# Redesigning a minibinder for a putative biotin ligase

The target is a putative biotin-(acetyl-CoA carboxylase) ligase from Sphaerobacteraceae.

Target sequence: MEWRIERYETVGSTMEIAAGHAVRGAPAGLVVIAEEQTTGRGRLGRVWLAPPGTSLLLTALFRPSLEAARSSELSRLIAQRAGDAIAEVTGVRARIKDPNDLLIDGKKIAGILCQTSIRGDQLDYLLVGIGLNVNIPPDQLPFPTATSLLAVTGIAHDRELLLSAFLARLADLPELTCADVEP

Starting binder: DDPRYTKDLNITPEEARRILSLFPEYVDSLDDPGSWTFRRLEDYRDGDERVILVEVSFDGDLMGAVRLYTE

Predicted complex (target, then binder):
């Protein structure tokens, strides 16, 4: 798959920007990346925002040729692939915790979030969002239940290597990238 | 099926079930359905279609979002 990456310094949400492109017909392979998101959803009146430049904040666009009823396992498969990418680059294994968290040593390292578009009984598009805490220093983590790859391993990690590993593992997932060549 | 979805969000029970069926946790939680909530982000018409964008939460945790094209 050939990726088309749009990079931003500050956005409200990478999901919202990618959704706008998807609704206007952007083909699969769009990736929206930001250094900072300002509307990271706060569910309990709190907003967790990664310090700029420390984390991997992106949304990727896919248009799989699947019936909508077959999409129910995609989020779990995506979370598994994200965990594999982290292990490939860092040697550290994250565990999946419902609903959409990846944990290392019981602390959140990443959140995975999907937006699914359904027309009739078919998927129209799928947006895959990830927020991965990469290089947040331990003393700048906003919650005791969060961690970062820097905090876990003691070294900084190359966010571009993590991006490449994650996108490659999503591209290898047939349910996500399969398209009908003929009707 | 659950009036909370159809009454407050102006969507049919079948639409609500289609949205929830995209989340495997919903199938596992059928004995405790009261913790699922929707937040409608967009609701507009595009030609002859109605388009609804809904955030889906379970027990206060954001699970994802669904854009549904309907009549």
């Amino acid at each position: 798959m050939e990726w088309r990456i749009e990079r931003y310094e500050t956005v409200g949400s990478t999901m919202e920007i990618a959704a706008g492109h998807a609704v206007r017909g952007a083909p699969a392979g769009l990736v929206v990346i930001a250094e900072e998101q300002t509307t990271g959803r706060g569910r309990l009146g709190r907003v967790w925002l990664a310090p700029p430049g420390t984390s991997l904040l992106l949304t990727a666009l896919f248009r799989p040729s699947l019936e909508a009823a077959r999409s129910s396992e995609l989020s779990r498969l995506i979370a598994q692939r994200a965990g594999d990418a982290i292990a490939e680059v860092t040697g550290v294994r994250a565990r999946i915790k419902d609903p959409n968290d990846l944990l290392i040593d019981g602390k959140k390292i990443a959140g995975i979030l999907c937006q699914t578009s359904i027309r009739g009984d078919q998927l129209d598009y799928l947006l895959v969002g990830i927020g991965l805490n990469v290089n947040i220093p331990p003393d700048q983590l906003p919650f005791p239940t969060a961690t970062s790859l820097l905090a876990v391993t003691g070294i900084a990690h190359d966010r571009e290597l993590l991006l490449s590993a994650f996108l490659a593992r999503l591209a290898d997932l047939p349910e996500l990238t399969c398209a009908d060549v003929e009707p | 099926d659950d009036p909370r979805y159809t009454k407050d969000l102006n969507i049919t029970p079948e639409e609500a079930r289609r949205i929830l069926s995209l989340f495997p946790e919903y199938v596992d939680s059928l004995d405790d359905p009261g913790s699922w909530t929707f937040r409608r982000l967009e609701d507009y018409r595009d030609g002859d279609e109605r388009v609804i964008l809904v955030e889906v939460s379970f027990d206060g945790d954001l699970m994802g979002a669904v854009r549904l094209y309907t009549e």

All structures and binding effects here are model predictions, and experiments might show something different.

## Trial 1: L22A

With L22A, predicted affinity stays about the same. Leu22, in the binder's first helix, packs against target Ala68, Thr116 and Ile118, whereas alanine only grazes Ser71, Ser72 and Thr116. The leucine's bulk appears dispensable, and the starting design remains the incumbent.

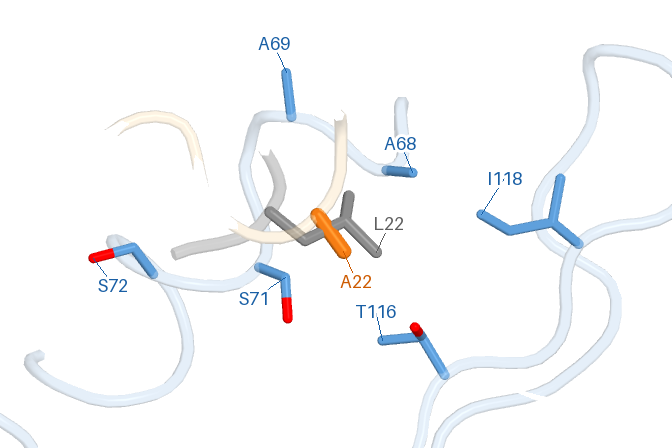
L22A near target Ala68, Ser72, Thr116 and Ile118, with the old side chain in gray, the new one in orange and target residues in blue. Only one of the repeated predictions is pictured each time, with dashes for its possible hydrogen bonds; the text goes by what most predictions agree on, which may be fewer bonds.

## Trial 2: L22A + F23Y + A65L

Predicted affinity increases with L22A + F23Y + A65L. Position 65, in the binder's third strand, already forms backbone hydrogen bonds with target Cys114 and Thr116 and packs against Gln115. Leucine keeps all this and also reaches target Leu44, a natural hydrophobic partner.

Ala22 now hydrogen bonds to target Ser72 through the backbone, and Tyr23, in a loop, brushes that serine. In the second helix, binder Pro24 moves from target Ser72 to Ala69, while Glu25 gains a hydrogen bond to Ser72 and a salt bridge with Arg76. Better packing and a reseated helix could both contribute, so no single replacement gets the credit. All three enter the new incumbent.

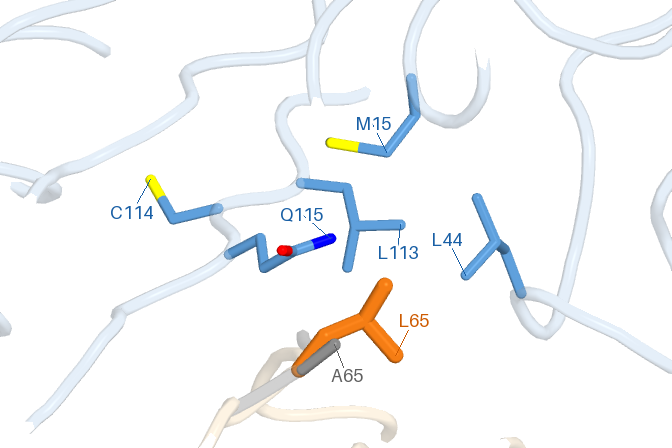
A65L beside target Leu44, Cys114 and Gln115.

## Trial 3: R39L

R39L leaves predicted affinity essentially unchanged. Arg39, in the binder's first strand, only skims target Arg41 and Gly45, and leucine makes no lasting contact. Removing a positive charge near a target arginine might seem helpful, but the encounter is probably too glancing to matter. Arg39 stays.

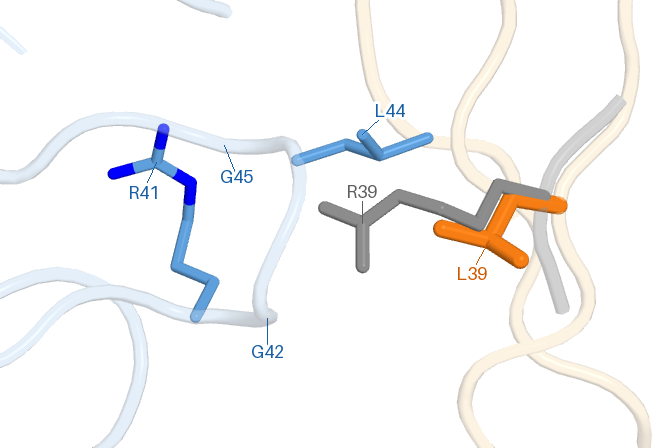
R39L near target Arg41 and Gly45.

## Trial 4: Y69F

Y69F makes little difference to predicted affinity. At this third-strand position, either ring packs against target Arg119, suggesting that the hydroxyl adds little. A backbone hydrogen bond to target Ile118 disappears without evident cost. The incumbent keeps its tyrosine.

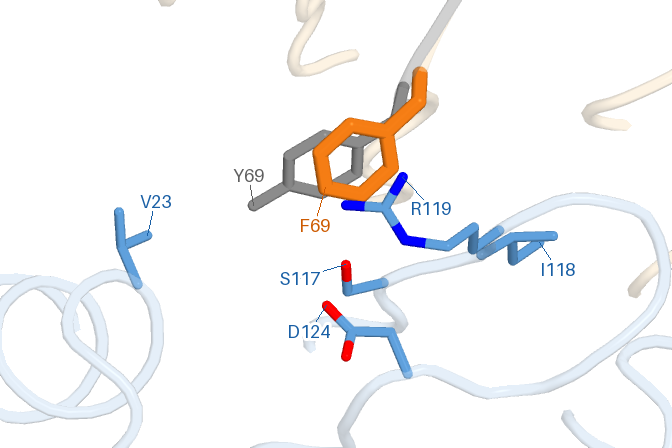
Y69F beside target Ile118 and Arg119.

## Trial 5: L41F + E55L + Y69F

Predicted affinity decreases sharply with L41F + E55L + Y69F. In the binder's first strand, Phe41 keeps leucine's packing on target Leu44 and adds Arg43. In the second, Leu55 trades glutamate's light touch on target Gly45 and Arg46 for one on Leu44. Phe69 behaves as before.

Since Y69F alone is neutral, suspicion falls on the other replacements or the combination, though the contacts do not explain so large a loss. None is kept.

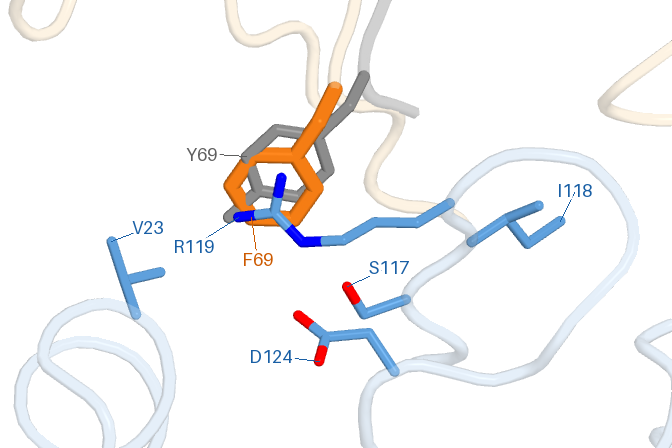
Y69F with target Ile118 and Arg119.

## Trial 6: L53A + L65F + Y69Q

L53A + L65F + Y69Q brings a large decrease in predicted affinity, and the binder can no longer be placed reliably. In the incumbent, Leu53 and Leu65 lie on neighboring strands, both against target Leu44 and Gln115. Shrinking one and enlarging the other may spoil that shared surface, while glutamine removes the ring that rests on target Arg119. These effects cannot be separated, and the incumbent stands.

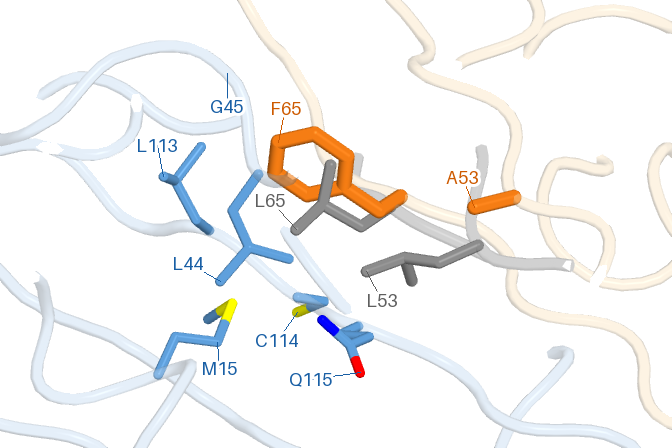
L65F and L53A near target Leu44, Leu113 and Gln115.

## Trial 7: L9E

With L9E, predicted affinity increases. Neither residue at this binder loop position makes steady contact with the target, so the interface offers no explanation. Glutamate may suit a solvent-facing loop better than leucine does, but that is conjecture. Glu9 joins the incumbent.

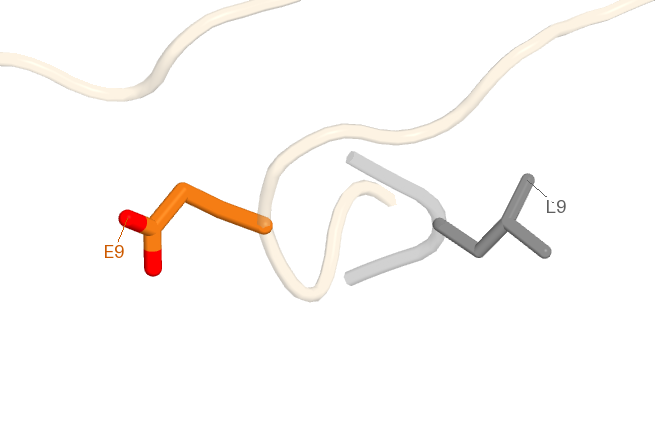
L9E, with the old binder laid onto the new pose and no target residue close enough to draw.

## Trial 8: E49V + F58R + G60A

E49V + F58R + G60A increases predicted affinity. Val49, in the binder's second strand, gives up a salt bridge with target Arg119. Position 58, on the same strand, has no stable target contact before or after, and Ala60, in a loop, loses glycine's faint touch on target Arg46.

With no contact gained, the benefit may lie within the binder: valine generally favors strands, and alanine is less flexible than glycine. All three carry forward, their individual effects unknown.

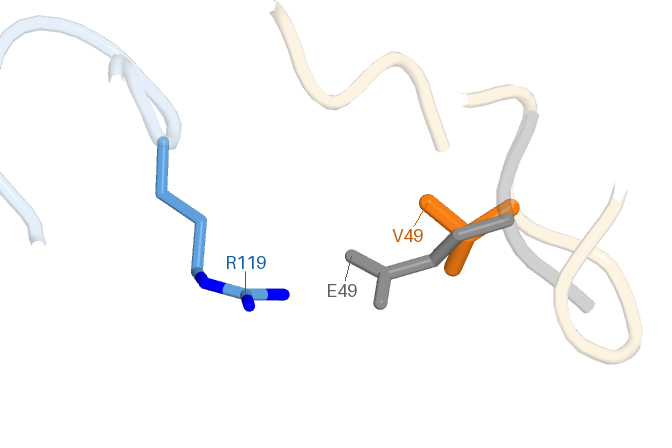
E49V near target Arg119.

## Trial 9: L41I

Predicted affinity holds about level with L41I. Binder Leu41 packs against target Arg43 and Leu44, whereas isoleucine merely grazes Arg41. Binder Leu53 and Leu65 also lose their packing on Leu44. That is a useful caution: contact with this target loop can loosen without a clear penalty. Leu41 is retained.

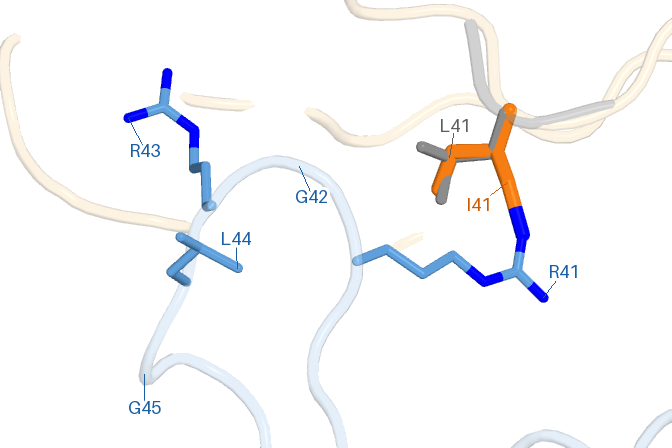
L41I beside target Arg41, Arg43 and Leu44.

## Trial 10: A22D + S57V + L65F

For A22D + S57V + L65F, predicted affinity decreases steeply. Asp22 exchanges alanine's backbone bonding to target Ser72 for hydrogen bonds to Ser71 and Thr116. Val57, in the second strand, packs on target Leu44, where serine only brushed Arg46. Phe65 keeps its strand pairing and Gln115 contact, but leaves Leu44 for target Met15, Arg41 and Leu113.

Binder Asp61 gains a salt bridge with target Arg43, yet Pro24, Glu25 and Tyr26 lose their packing on target Ala69, Arg76 and Asp98, respectively. The new contacts may come at the expense of the second helix's fit. The incumbent is unchanged.

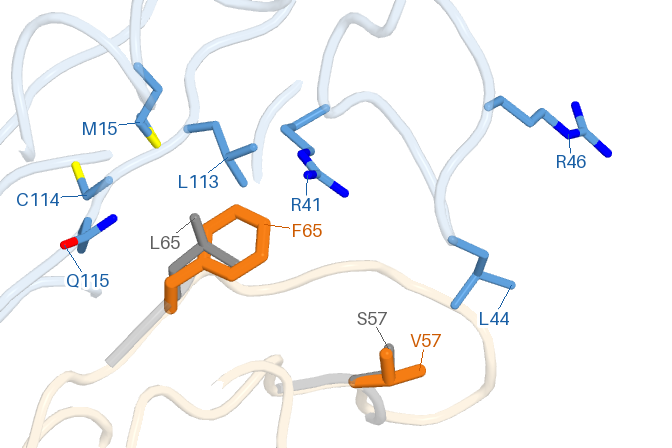
L65F and S57V among target Met15, Arg41, Leu44, Leu113 and Gln115.

## Trial 11: P24A + L41M + M63R

Predicted affinity decreases substantially with P24A + L41M + M63R. Ala24 loses proline's contact with target Ala69, and Met41 slips off Arg43 and Leu44. In the third strand, Arg63 preserves methionine's packing on target Pro99 and backbone bond to Asn100, adding a further hydrogen bond to Asn100.

The binder shifts, however, breaking the bonds from its Arg18 to target Gly120 and its Ala22 to target Ser72. Because L41I gives up similar loop packing harmlessly, the disturbed helices seem the likelier cause. These replacements are dropped.

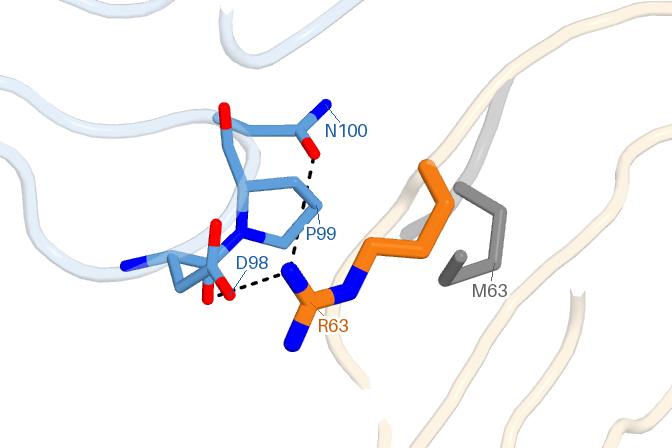
M63R beside target Asp98, Pro99 and Asn100.

## Trial 12: L41Q + D61E + V66S

L41Q + D61E + V66S decreases predicted affinity by a wide margin. Gln41 only skims target Arg41. In the third strand, Glu61 leaves target Pro99 for a salt bridge with Arg43, and Ser66 swaps hydrophobic packing on target Ile118 for a hydrogen bond to Thr116.

Binder Glu25 also loses its salt bridge with target Arg76, and Tyr26 its hydrogen bond to Asp98. The new polar contacts apparently fail to repay these losses, and the incumbent stays.

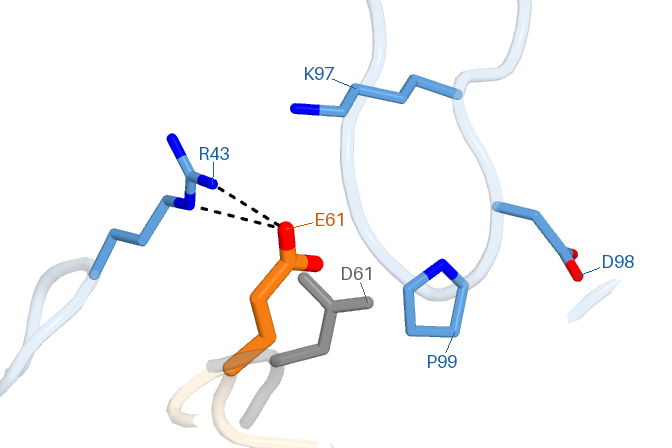
D61E near target Arg43 and Pro99.

## Trial 13: E55I

E55I causes a large decrease in predicted affinity, leaving no trustworthy bound arrangement. Binder Glu55 only lightly touches target Gly45 and Arg46, so direct contacts hardly account for this. Its charge may complement this arginine-rich loop or support the binder's own sheet. Either would also fit the decrease in the trial containing E55L. Glu55 remains.

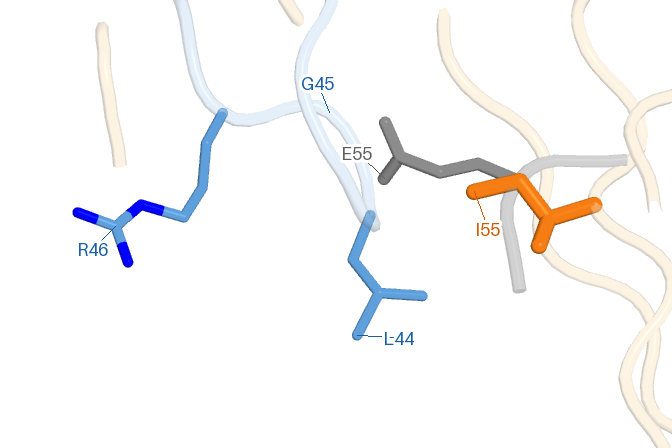
E55I near target Leu44, Gly45 and Arg46.

## Trial 14: T37E

Predicted affinity decreases with T37E. Neither side chain at this first-strand position steadily touches the target. Elsewhere, binder Ala22 loses its bonds to target Ser72, and Pro24 moves from target Ala69 to Arg70. Threonine suits strands well, so replacing it may alter the fold that positions the helices. Thr37 is kept.

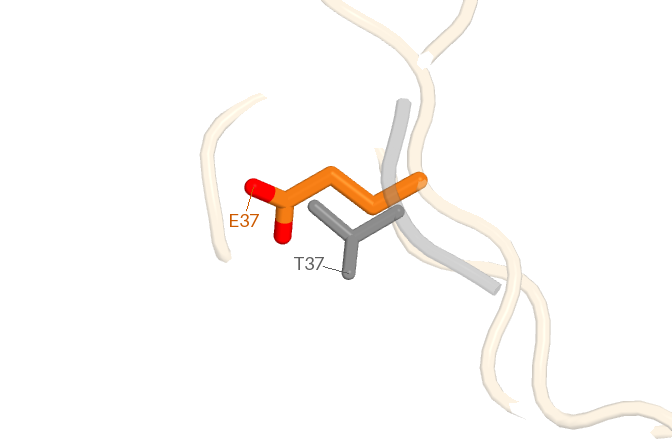
T37E, with no target residue close enough to draw.

## Trial 15: L62K + M63H + L65I

With L62K + M63H + L65I, predicted affinity decreases greatly, and no dependable placement emerges. All three positions lie in the binder's third strand. In the incumbent, Leu62 packs on target Arg46 and Leu113, Met63 on Pro99, and Leu65 on Leu44 and Gln115. Lysine could repel Arg46, while histidine and isoleucine reshape the packing surface, but the cause is unresolved. The incumbent holds.

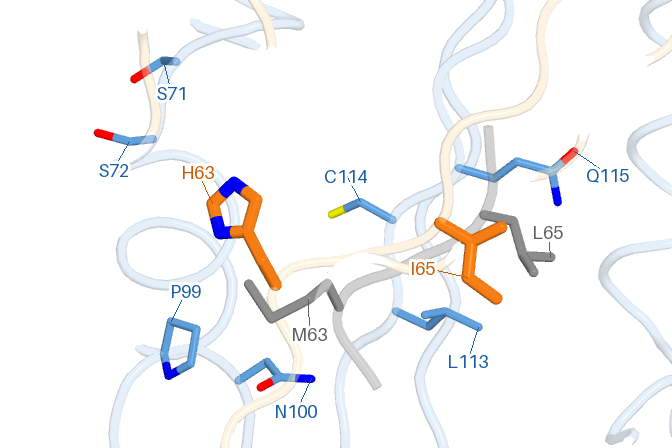
L65I and M63H near target Pro99, Asn100, Leu113 and Gln115.

## The resulting design

The best design comes from trial 8 and carries L9E + L22A + F23Y + E49V + F58R + G60A + A65L. Its predicted affinity is far higher than the starting binder's, and its interface is modelled with confidence.

Final sequence: DDPRYTKDENITPEEARRILSAYPEYVDSLDDPGSWTFRRLEDYRDGDVRVILVEVSRDADLMGLVRLYTE

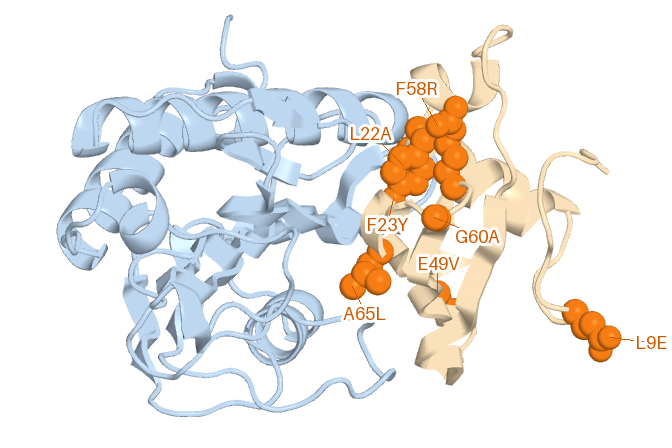
The final complex, with the target in pale blue, the binder in pale orange and side chains that differ from the start as orange spheres.

## What this target wants from a binder

The predictions favor a strand that pairs, through binder positions 65, 67 and 69, with target Cys114, Thr116 and Ile118. Mostly nonpolar side chains support it: Leu53 and Leu65 against target Leu44 and Gln115, Leu62 against Leu113, Met63 against Pro99, and Val66 and Leu68 against Ile118. Binder Arg67 packs on target Val23, Ser117 and Tyr125, and either tyrosine or phenylalanine serves at 69.

The helices supply a more polar grip, with binder Arg18 bonding to target Gly120, a small Ala22 to Ser72, Glu25 to Ser72 and Arg76, and Tyr26 to Asp98. Binder Pro24 rests on target Ala69. Outside the main contacts, the predictions favor glutamate at binder positions 9 and 55 and threonine at 37.

They argue against a hydrophobic residue at 55 and against combinations that gain local contacts while unseating the helices. Phenylalanine and isoleucine at 65 also warrant caution, although both appear only alongside other replacements.